A phenylalanine on a helix is the landmark of this site, with acidic side chains and a long loop nearby. It belongs to the target, a bacterial bifunctional deaminase-reductase C-terminal domain-containing protein from the Terrabacteria group. The binder is an antibody Fv. Every structure and binding outcome here is a computer prediction, with nothing measured.

The target sequence: MPKVIYYVASSLDGFIATEDNSLDWLLSFGFASFQDHYDSFIAGIGAIIMGAETYEWIRREQPGTWDYGELPCLVLTHRELQAPPGSGVRFVSGDPEPILEEAMLHAGGRNVWVVGGGDVAAQFADAGLLDELWITYMPVALGTGRPLLPVRNPISGMHLVGTTSFNGGAAELRFARG

The starting design: VH: EVQLVESGGGLVQPGGSLRLSCAASGFTIRSRHMHWVRQAPGKGLEWVGWIFPGNGNTDYADSVKGRFTISADTSKNTAYLQMNSLRAEDTAVYYCARQFGLEFYWGQGTLVTVSS VL: DIQMTQSPSSLSASVGDRVTITCRASQDIYRTVAWYQQKPGKAPKLLIYSAKFLDSGVPSRFSGSGSGTDFTLTISSLQPEDFATYYCQQYDTSRWTFGQGTKVEIK

Computed backbone of the complex, before any changes:
Amino acid sequence: MPKVIYYVASSLDGFIATEDNSLDWLLSFGFASFQDHYDSFIAGIGAIIMGAETYEWIRREQPGTWDYGELPCLVLTHRELQAPPGSGVRFVSGDPEPILEEAMLHAGGRNVWVVGGGDVAAQFADAGLLDELWITYMPVALGTGRPLLPVRNPISGMHLVGTTSFNGGAAELRFARG
Amino acid sequence: EVQLVESGGGLVQPGGSLRLSCAASGFTIRSRHMHWVRQAPGKGLEWVGWIFPGNGNTDYADSVKGRFTISADTSKNTAYLQMNSLRAEDTAVYYCARQFGLEFYWGQGTLVTVSS
Amino acid sequence: DIQMTQSPSSLSASVGDRVTITCRASQDIYRTVAWYQQKPGKAPKLLIYSAKFLDSGVPSRFSGSGSGTDFTLTISSLQPEDFATYYCQQYDTSRWTFGQGTKVEIK
Repeated sequence: MPKVIYYVASSLDGFIATEDNSLDWLLSFGFASFQDHYDSFIAGIGAIIMGAETYEWIRREQPGTWDYGELPCLVLTHRELQAPPGSGVRFVSGDPEPILEEAMLHAGGRNVWVVGGGDVAAQFADAGLLDELWITYMPVALGTGRPLLPVRNPISGMHLVGTTSFNGGAAELRFARG
Repeated sequence: EVQLVESGGGLVQPGGSLRLSCAASGFTIRSRHMHWVRQAPGKGLEWVGWIFPGNGNTDYADSVKGRFTISADTSKNTAYLQMNSLRAEDTAVYYCARQFGLEFYWGQGTLVTVSS
Repeated sequence: DIQMTQSPSSLSASVGDRVTITCRASQDIYRTVAWYQQKPGKAPKLLIYSAKFLDSGVPSRFSGSGSGTDFTLTISSLQPEDFATYYCQQYDTSRWTFGQGTKVEIK
């Protein structure tokens, strides 16, 4: 069965961005140490879901490229935004369940990646639709910021299914629903 | 470790053709923008074009459009630059470069000389 | 295409000097600028991405700043291995353009 996976980086104290949506603290670590792990992960992904703030951050930081190619990508927003040329981006709104059904239809039996932000991931978690958490903890504390997973209702029954250590002091914890 | 190794450079007459290869290791090119950049002797850097191997999309600099074709073989993890109708001004070291997000990696280059 | 105008085209400096190189984009490109160092016979080496973040292994004497149209690379205390040519690059579009280069020479 395809899985819905929240794969994301976090500060040690559970934030994915500063209050003003800056990821400068993350960018200073680079990507080289995470390259192989990401490639292995993305090979199993058939569709992605993200919030508008995540989408806009990506577009602002690298407006000339779209690294997901034609991979189906549902961006949750009520706004009329522009999709990157040649991309699989669609703009959708509404409840998590119909959105996930659309993503699963396009994923062709592969997994669905919830890119973020935390609010979007929390909507899927609150609906019982988030199967796995792949959280990479960076060796930094932010003190404040955008929460990693601000669920309205506590979730439990998660089991540690793996860990990965990276050069530079980051570590990933992977949890799955039991 | 990420490596990009260009090959296929050499001496060719004006009007001739040559195919360059960029063999990648340490990552999969399917989800990366693969660029070609050239540098004529004693000159600056000039972008040539790119391919996104996952969907085959390309774009080219005006100076080479219609004469050069970029392709990729994801099963060999290799990008190619087919150069046709070569001119003396195409003489340069040709680099392949990978862009992924905010990360840029370059090969060491291969020399193409277009001369009678 | 976006033009990148780099200044100066060359400069002479001594070991220990502070060196500043500037780059101006023909339009607002936010911070989609990279800086490279190139030595004779070698490929360009990435120094800085997103205008200000050092690539892995780049010495802290290198720094970058700027946003919008004006960007600066600074070497706080020039070392013997820093004599090279430096290039700025925009990646605001997929059609990369580079400054013409700045050759940093020993005085």

Numbering runs sequentially along each chain. Binder residues carry VH or VL, and all others are the target's. At the start, VH Phe100 and VH Glu103 rest against the landmark, Phe31. Salt bridges join VH Arg32 to Asp39, VL Lys52 to Asp24, and VL Arg31 to Asp24 and Glu61.

What comes of changing VH proline 53 to glycine and VH glycine 101 to phenylalanine? The mutant is predicted to bind more tightly than the start and becomes the best design so far. In CDR-H3, VH Phe101 keeps the glycine's backbone hydrogen bond to Asp67 and adds a ring against Phe31. That packing plausibly helps, though VH 53, with no lasting contact before or after, could contribute through loop shape.

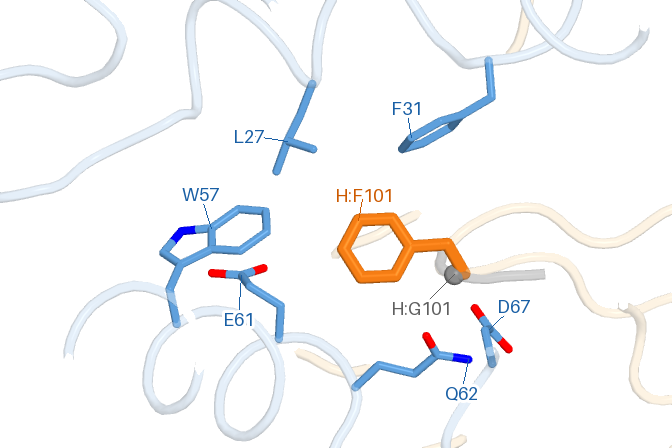
VH glycine 101 to phenylalanine, old in gray and new in orange, with target residues including Phe31 and Asp67 in blue. Here and below, any dashes link polar atoms that lie close in one sampled model; the description keeps to bonds found in a majority of the models.

What about VH phenylalanine 101 to tyrosine, VL arginine 31 to histidine and VL serine 94 to asparagine? Predicted binding is far weaker, and the mutant is dropped. No reliable placement on the target emerges, so its contacts are unknown. A mostly neutral histidine would probably forfeit the salt bridges to Asp24 and Glu61, and tyrosine could bring a polar hydroxyl near Phe31. The serine only grazed Gly64 and Thr65.

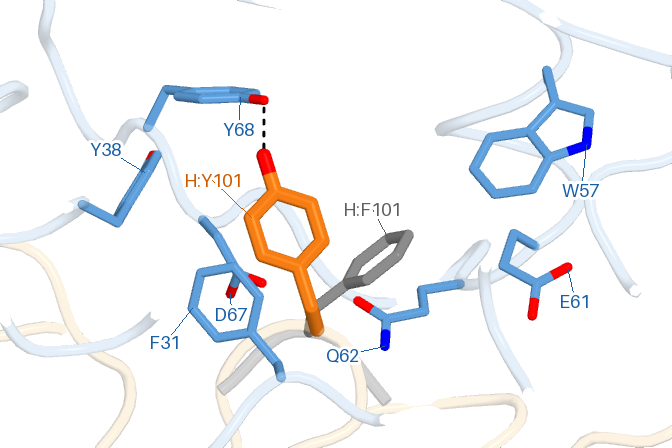
VH phenylalanine 101 to tyrosine, with target residues including Phe31, Tyr38 and Trp57.

How does the design respond to VL tyrosine 30 to histidine with VL phenylalanine 53 to tyrosine? It is predicted to bind much more weakly, so neither stays. VL Tyr30 lay against Arg60 and Glu61 and hydrogen-bonded to the latter, whereas the shorter histidine holds no stable contact. VL Tyr53 gains a hydrogen bond to Asp24 but gives up the phenylalanine's packing with Leu27 and Ser28. VH Phe101 also leaves Phe31.

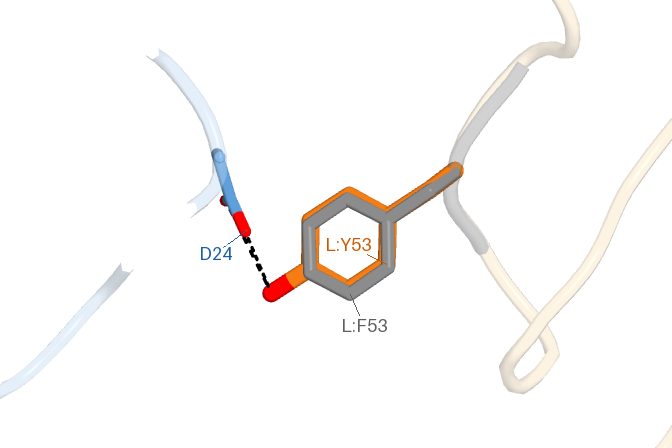
VL phenylalanine 53 to tyrosine beside target Asp24, with the old binder overlaid on the new pose.

What follows from VH asparagine 55 to aspartate and VL threonine 32 to asparagine? Tighter binding is predicted, and both replacements are carried forward. VH Asp55 hydrogen-bonds to the backbone of Glu70, a residue the asparagine only brushed, although this brings like charges close. VL Asn32 keeps the threonine's contact with Pro63 and adds a hydrogen bond to the Arg60 backbone. These gains may outweigh the repulsion and the loss of VH Phe101's bond to Asp67.

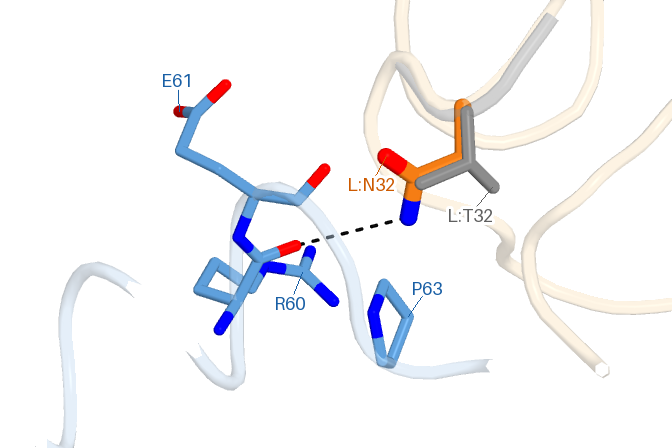
VL threonine 32 to asparagine, with target Arg60, Glu61 and Pro63.

How do VH glutamine 99 to tyrosine and VL serine 94 to valine fare? This mutant is predicted to bind far more weakly than the best design so far and is set aside. The glutamine hydrogen-bonded to Thr65, while the bulkier tyrosine merely skims that loop, and VH Leu102 loses Phe31. Valine extends the serine's packing from Gly64 to Thr65, which apparently does not compensate.

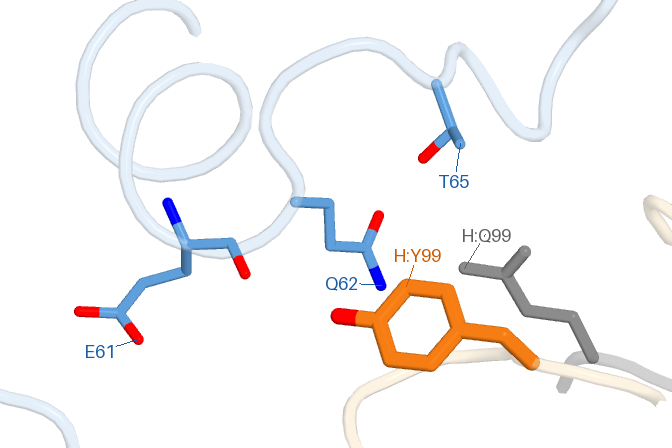
VH glutamine 99 to tyrosine, with target Glu61, Gln62 and Thr65.

What is the effect of VH glutamate 103 to tryptophan plus VL tyrosine 49 to tryptophan? Predicted binding is about the same, and the pair is not adopted. The glutamate hydrogen-bonded to the backbone of Phe31 and Ala32, and the tyrosine to that of Leu27 and Gly30. Packing takes the place of those bonds, with both tryptophans against Leu27 and VH Trp103 also covering Gly30 and Phe31. The trade seems roughly even.

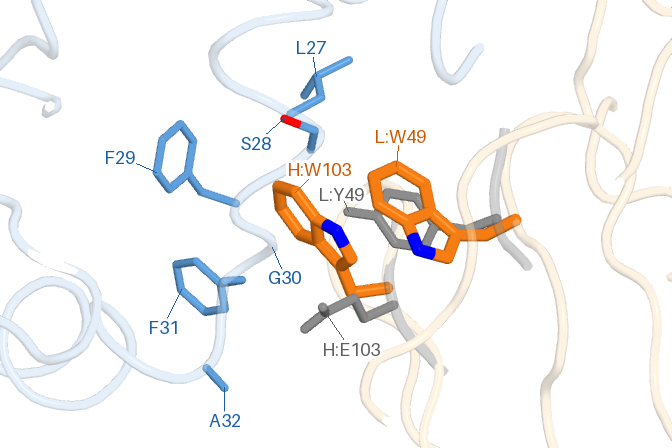
VH glutamate 103 to tryptophan and VL tyrosine 49 to tryptophan, along target Leu27 to Ala32.

What happens with VH glycine 26 to leucine, VL phenylalanine 53 to tryptophan and VL serine 94 to asparagine? Much weaker binding is predicted, and none is kept. The leucine loses the glycine's backbone hydrogen bond to Gln35, perhaps because that bond needs glycine's flexibility. The tryptophan still meets Asp24 and Ser28 but misses Leu27, while the asparagine sits against Gly64 as serine did. VH Phe100 also parts from Phe31.

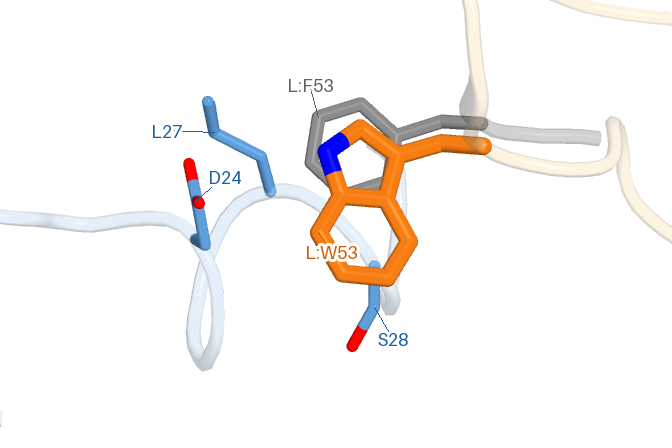
VL phenylalanine 53 to tryptophan, with target Asp24, Leu27 and Ser28.

Within CDR-L3, what do VL tyrosine 91 to phenylalanine, VL aspartate 92 to glycine and VL arginine 95 to histidine do? The mutant is predicted to bind more tightly and is now the best design so far. Local contacts do not explain this: VL 91 stays marginal, VL 92 loses its backbone hydrogen bond with Gly64, and VL 95 has no consistent contact either way. The benefit may be indirect, since VH His33 now meets Trp66, VH Asn57 bonds to the Gly86 backbone, and VL Asn32 to the Glu61 backbone.

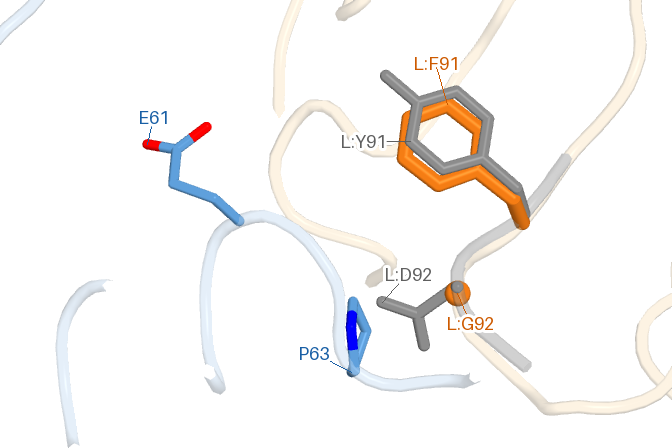
VL tyrosine 91 to phenylalanine and VL aspartate 92 to glycine, with target Glu61 and Pro63.

What if VH glutamine 99 to tyrosine is paired with VL tyrosine 30 to glutamine? The pair is predicted to bind far more weakly and is discarded. VH 99 again loses its hydrogen bond to Thr65. VL Gln30 still reaches Arg60, but lacks the tyrosine's packing and hydrogen bond with Glu61. Either loss could be responsible.

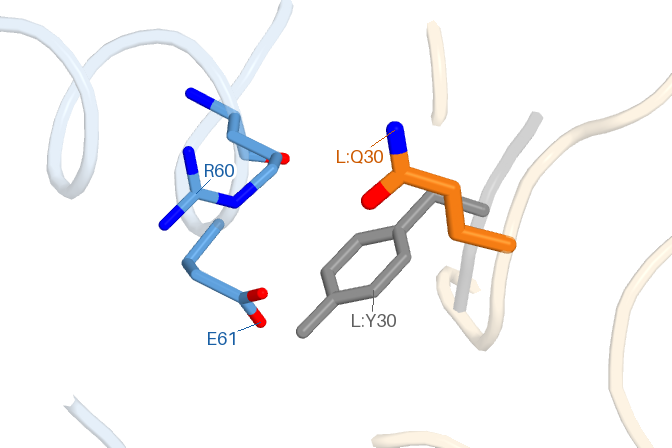
VL tyrosine 30 to glutamine, with target Arg60 and Glu61.

Where do VL phenylalanine 91 to lysine and VL glycine 92 to asparagine lead? Predicted binding is essentially unchanged, so the best design so far stands. Old and new residues alike only graze the loop around Pro63 and Gly64, which may explain why such different chemistry is tolerated. VL Asn32 loses its bond to the Glu61 backbone at no evident net cost.

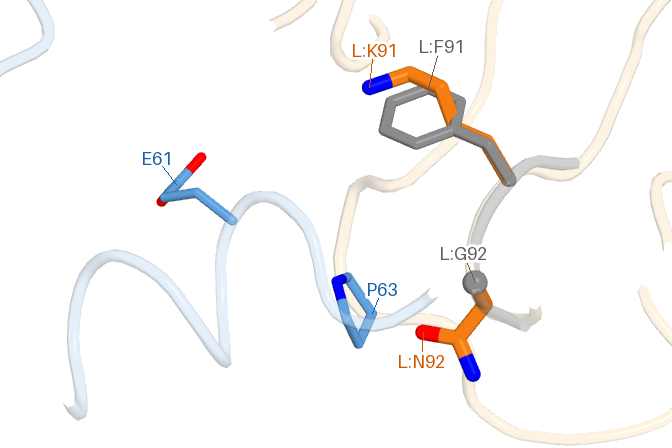
VL phenylalanine 91 to lysine and VL glycine 92 to asparagine, with target Glu61 and Pro63.

What results from VH phenylalanine 100 to tryptophan, VL asparagine 32 to tryptophan and VL phenylalanine 53 to tyrosine? This mutant is expected to bind much more weakly and goes no further. Its direct contacts offer little explanation. VH Trp100 retains Phe31, Gln35 and Tyr38, and VL Tyr53 keeps its packing while adding a hydrogen bond to Asp24. VL Trp32 gains packing with Arg60 but drops the Glu61 backbone bond. Extra bulk may shift the fit, as VH Ser31 loses Asp39 and VH His33 loses Trp66.

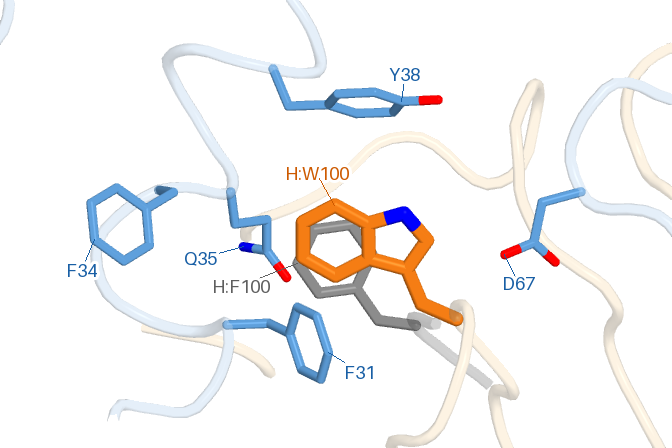
VH phenylalanine 100 to tryptophan, with target residues including Phe31, Gln35 and Tyr38.

How about VH glutamine 99 to methionine with VL arginine 31 to asparagine? The prediction is far weaker binding, and both are left behind. Methionine lies against Gln62 but has no amide for the hydrogen bond to Thr65. The short, neutral asparagine hardly reaches Glu61, where arginine formed salt bridges with Asp24 and Glu61. Removing a positive charge from this acidic patch is probably costly, though it is not tested alone.

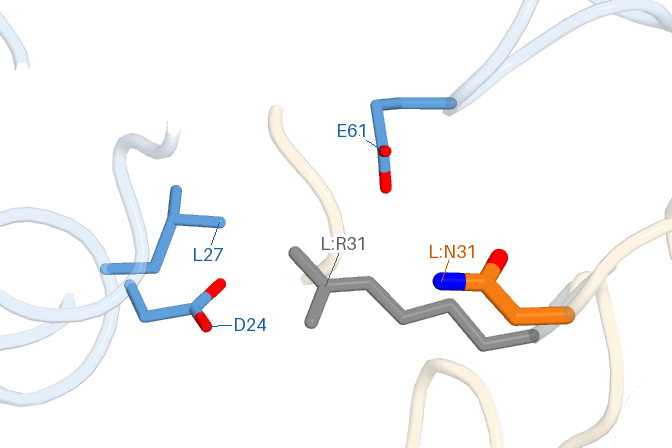
VL arginine 31 to asparagine, with target Asp24, Leu27 and Glu61.

What do VH aspartate 55 to leucine, VH phenylalanine 101 to leucine and VL tyrosine 49 to phenylalanine bring? The mutant is predicted to bind more weakly and is not retained. VH Leu55 rests on Gly69 and Glu70, removing the charge repulsion but also the backbone hydrogen bond. Lacking a hydroxyl, VL Phe49 exchanges bonds to the Leu27 and Gly30 backbone for contact with Phe31. VH Leu101 still meets Phe31, so the lost hydrogen bonds are a plausible cause.

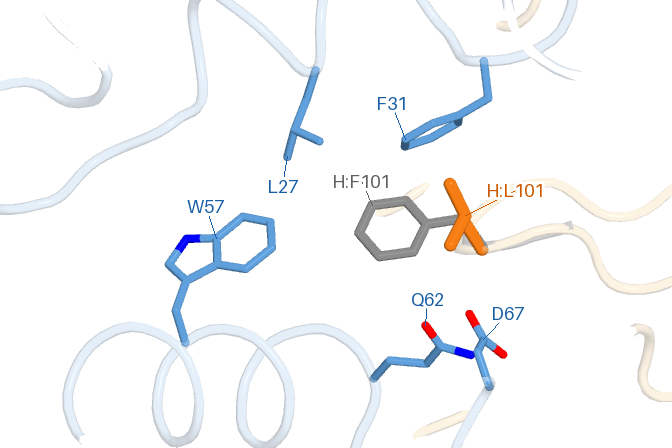
VH phenylalanine 101 to leucine, with target residues including Leu27, Phe31 and Trp57.

How does VH serine 31 to glycine combine with VL phenylalanine 91 to tyrosine? Weaker binding is predicted, leaving the best design so far in place. Glycine has no hydroxyl for the serine's hydrogen bond to Asp39, and the bond from VH Gln99 to Thr65 goes too. VL 91 stays at the fringe with either ring, which makes the serine's loss the likelier cause without proving it.

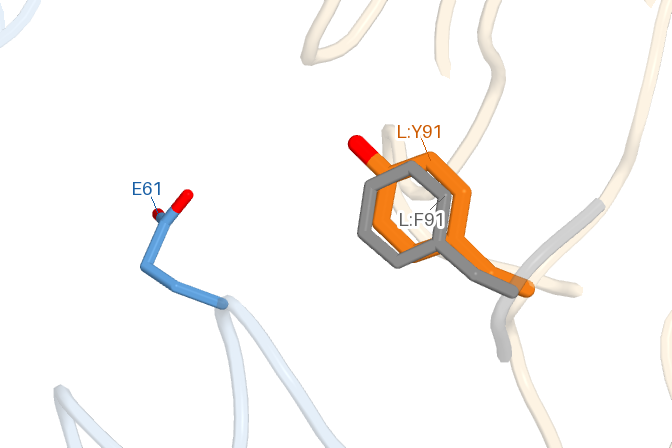
VL phenylalanine 91 to tyrosine beside target Glu61.

The best design overall, predicted to bind far more tightly than the start, carries VH Gly53, VH Asp55, VH Phe101, VL Asn32, VL Phe91, VL Gly92 and VL His95.

Its sequence: VH: EVQLVESGGGLVQPGGSLRLSCAASGFTIRSRHMHWVRQAPGKGLEWVGWIFGGDGNTDYADSVKGRFTISADTSKNTAYLQMNSLRAEDTAVYYCARQFFLEFYWGQGTLVTVSS VL: DIQMTQSPSSLSASVGDRVTITCRASQDIYRNVAWYQQKPGKAPKLLIYSAKFLDSGVPSRFSGSGSGTDFTLTISSLQPEDFATYYCQQFGTSHWTFGQGTKVEIK

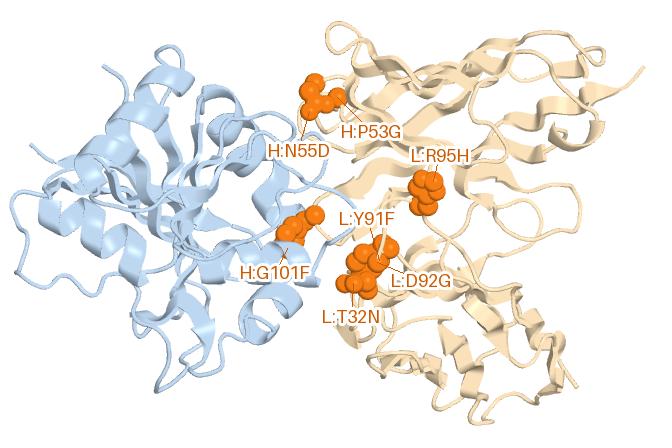
The final complex, with the target in pale blue, the binder in pale orange and side chains that differ from the start as orange spheres.

Because replacements always came in groups, what this target wants at each position is an inference. The predictions favor a hydrophobic CDR-H3 around Phe31, supplied by VH Phe100, VH Phe101 and VH Leu102, with VL Phe53 against nearby Leu27. They favor positive side chains facing the acids: VH Arg32 at Asp39, VL Lys52 at Asp24, and VL Arg31 between Asp24 and Glu61. They also favor well-placed hydrogen bonds, from VH Gln99 to Thr65, VL Tyr30 to Glu61 and VH Ser31 to Asp39, and from VH Asp55, VL Asn32 and VL Tyr49 to the target's backbone.

VL 91 and VL 92 appear to allow variety, and tryptophans at VH 103 and VL 49 are tolerated together without gain. The predictions argue against neutralizing VL Arg31, shrinking VL Tyr30, removing the amide of VH Gln99, or adding bulk at VH 26, VH 100 or VL 53. Around the hydrophobic center, they generally favor keeping a polar contact over trading it for more packing.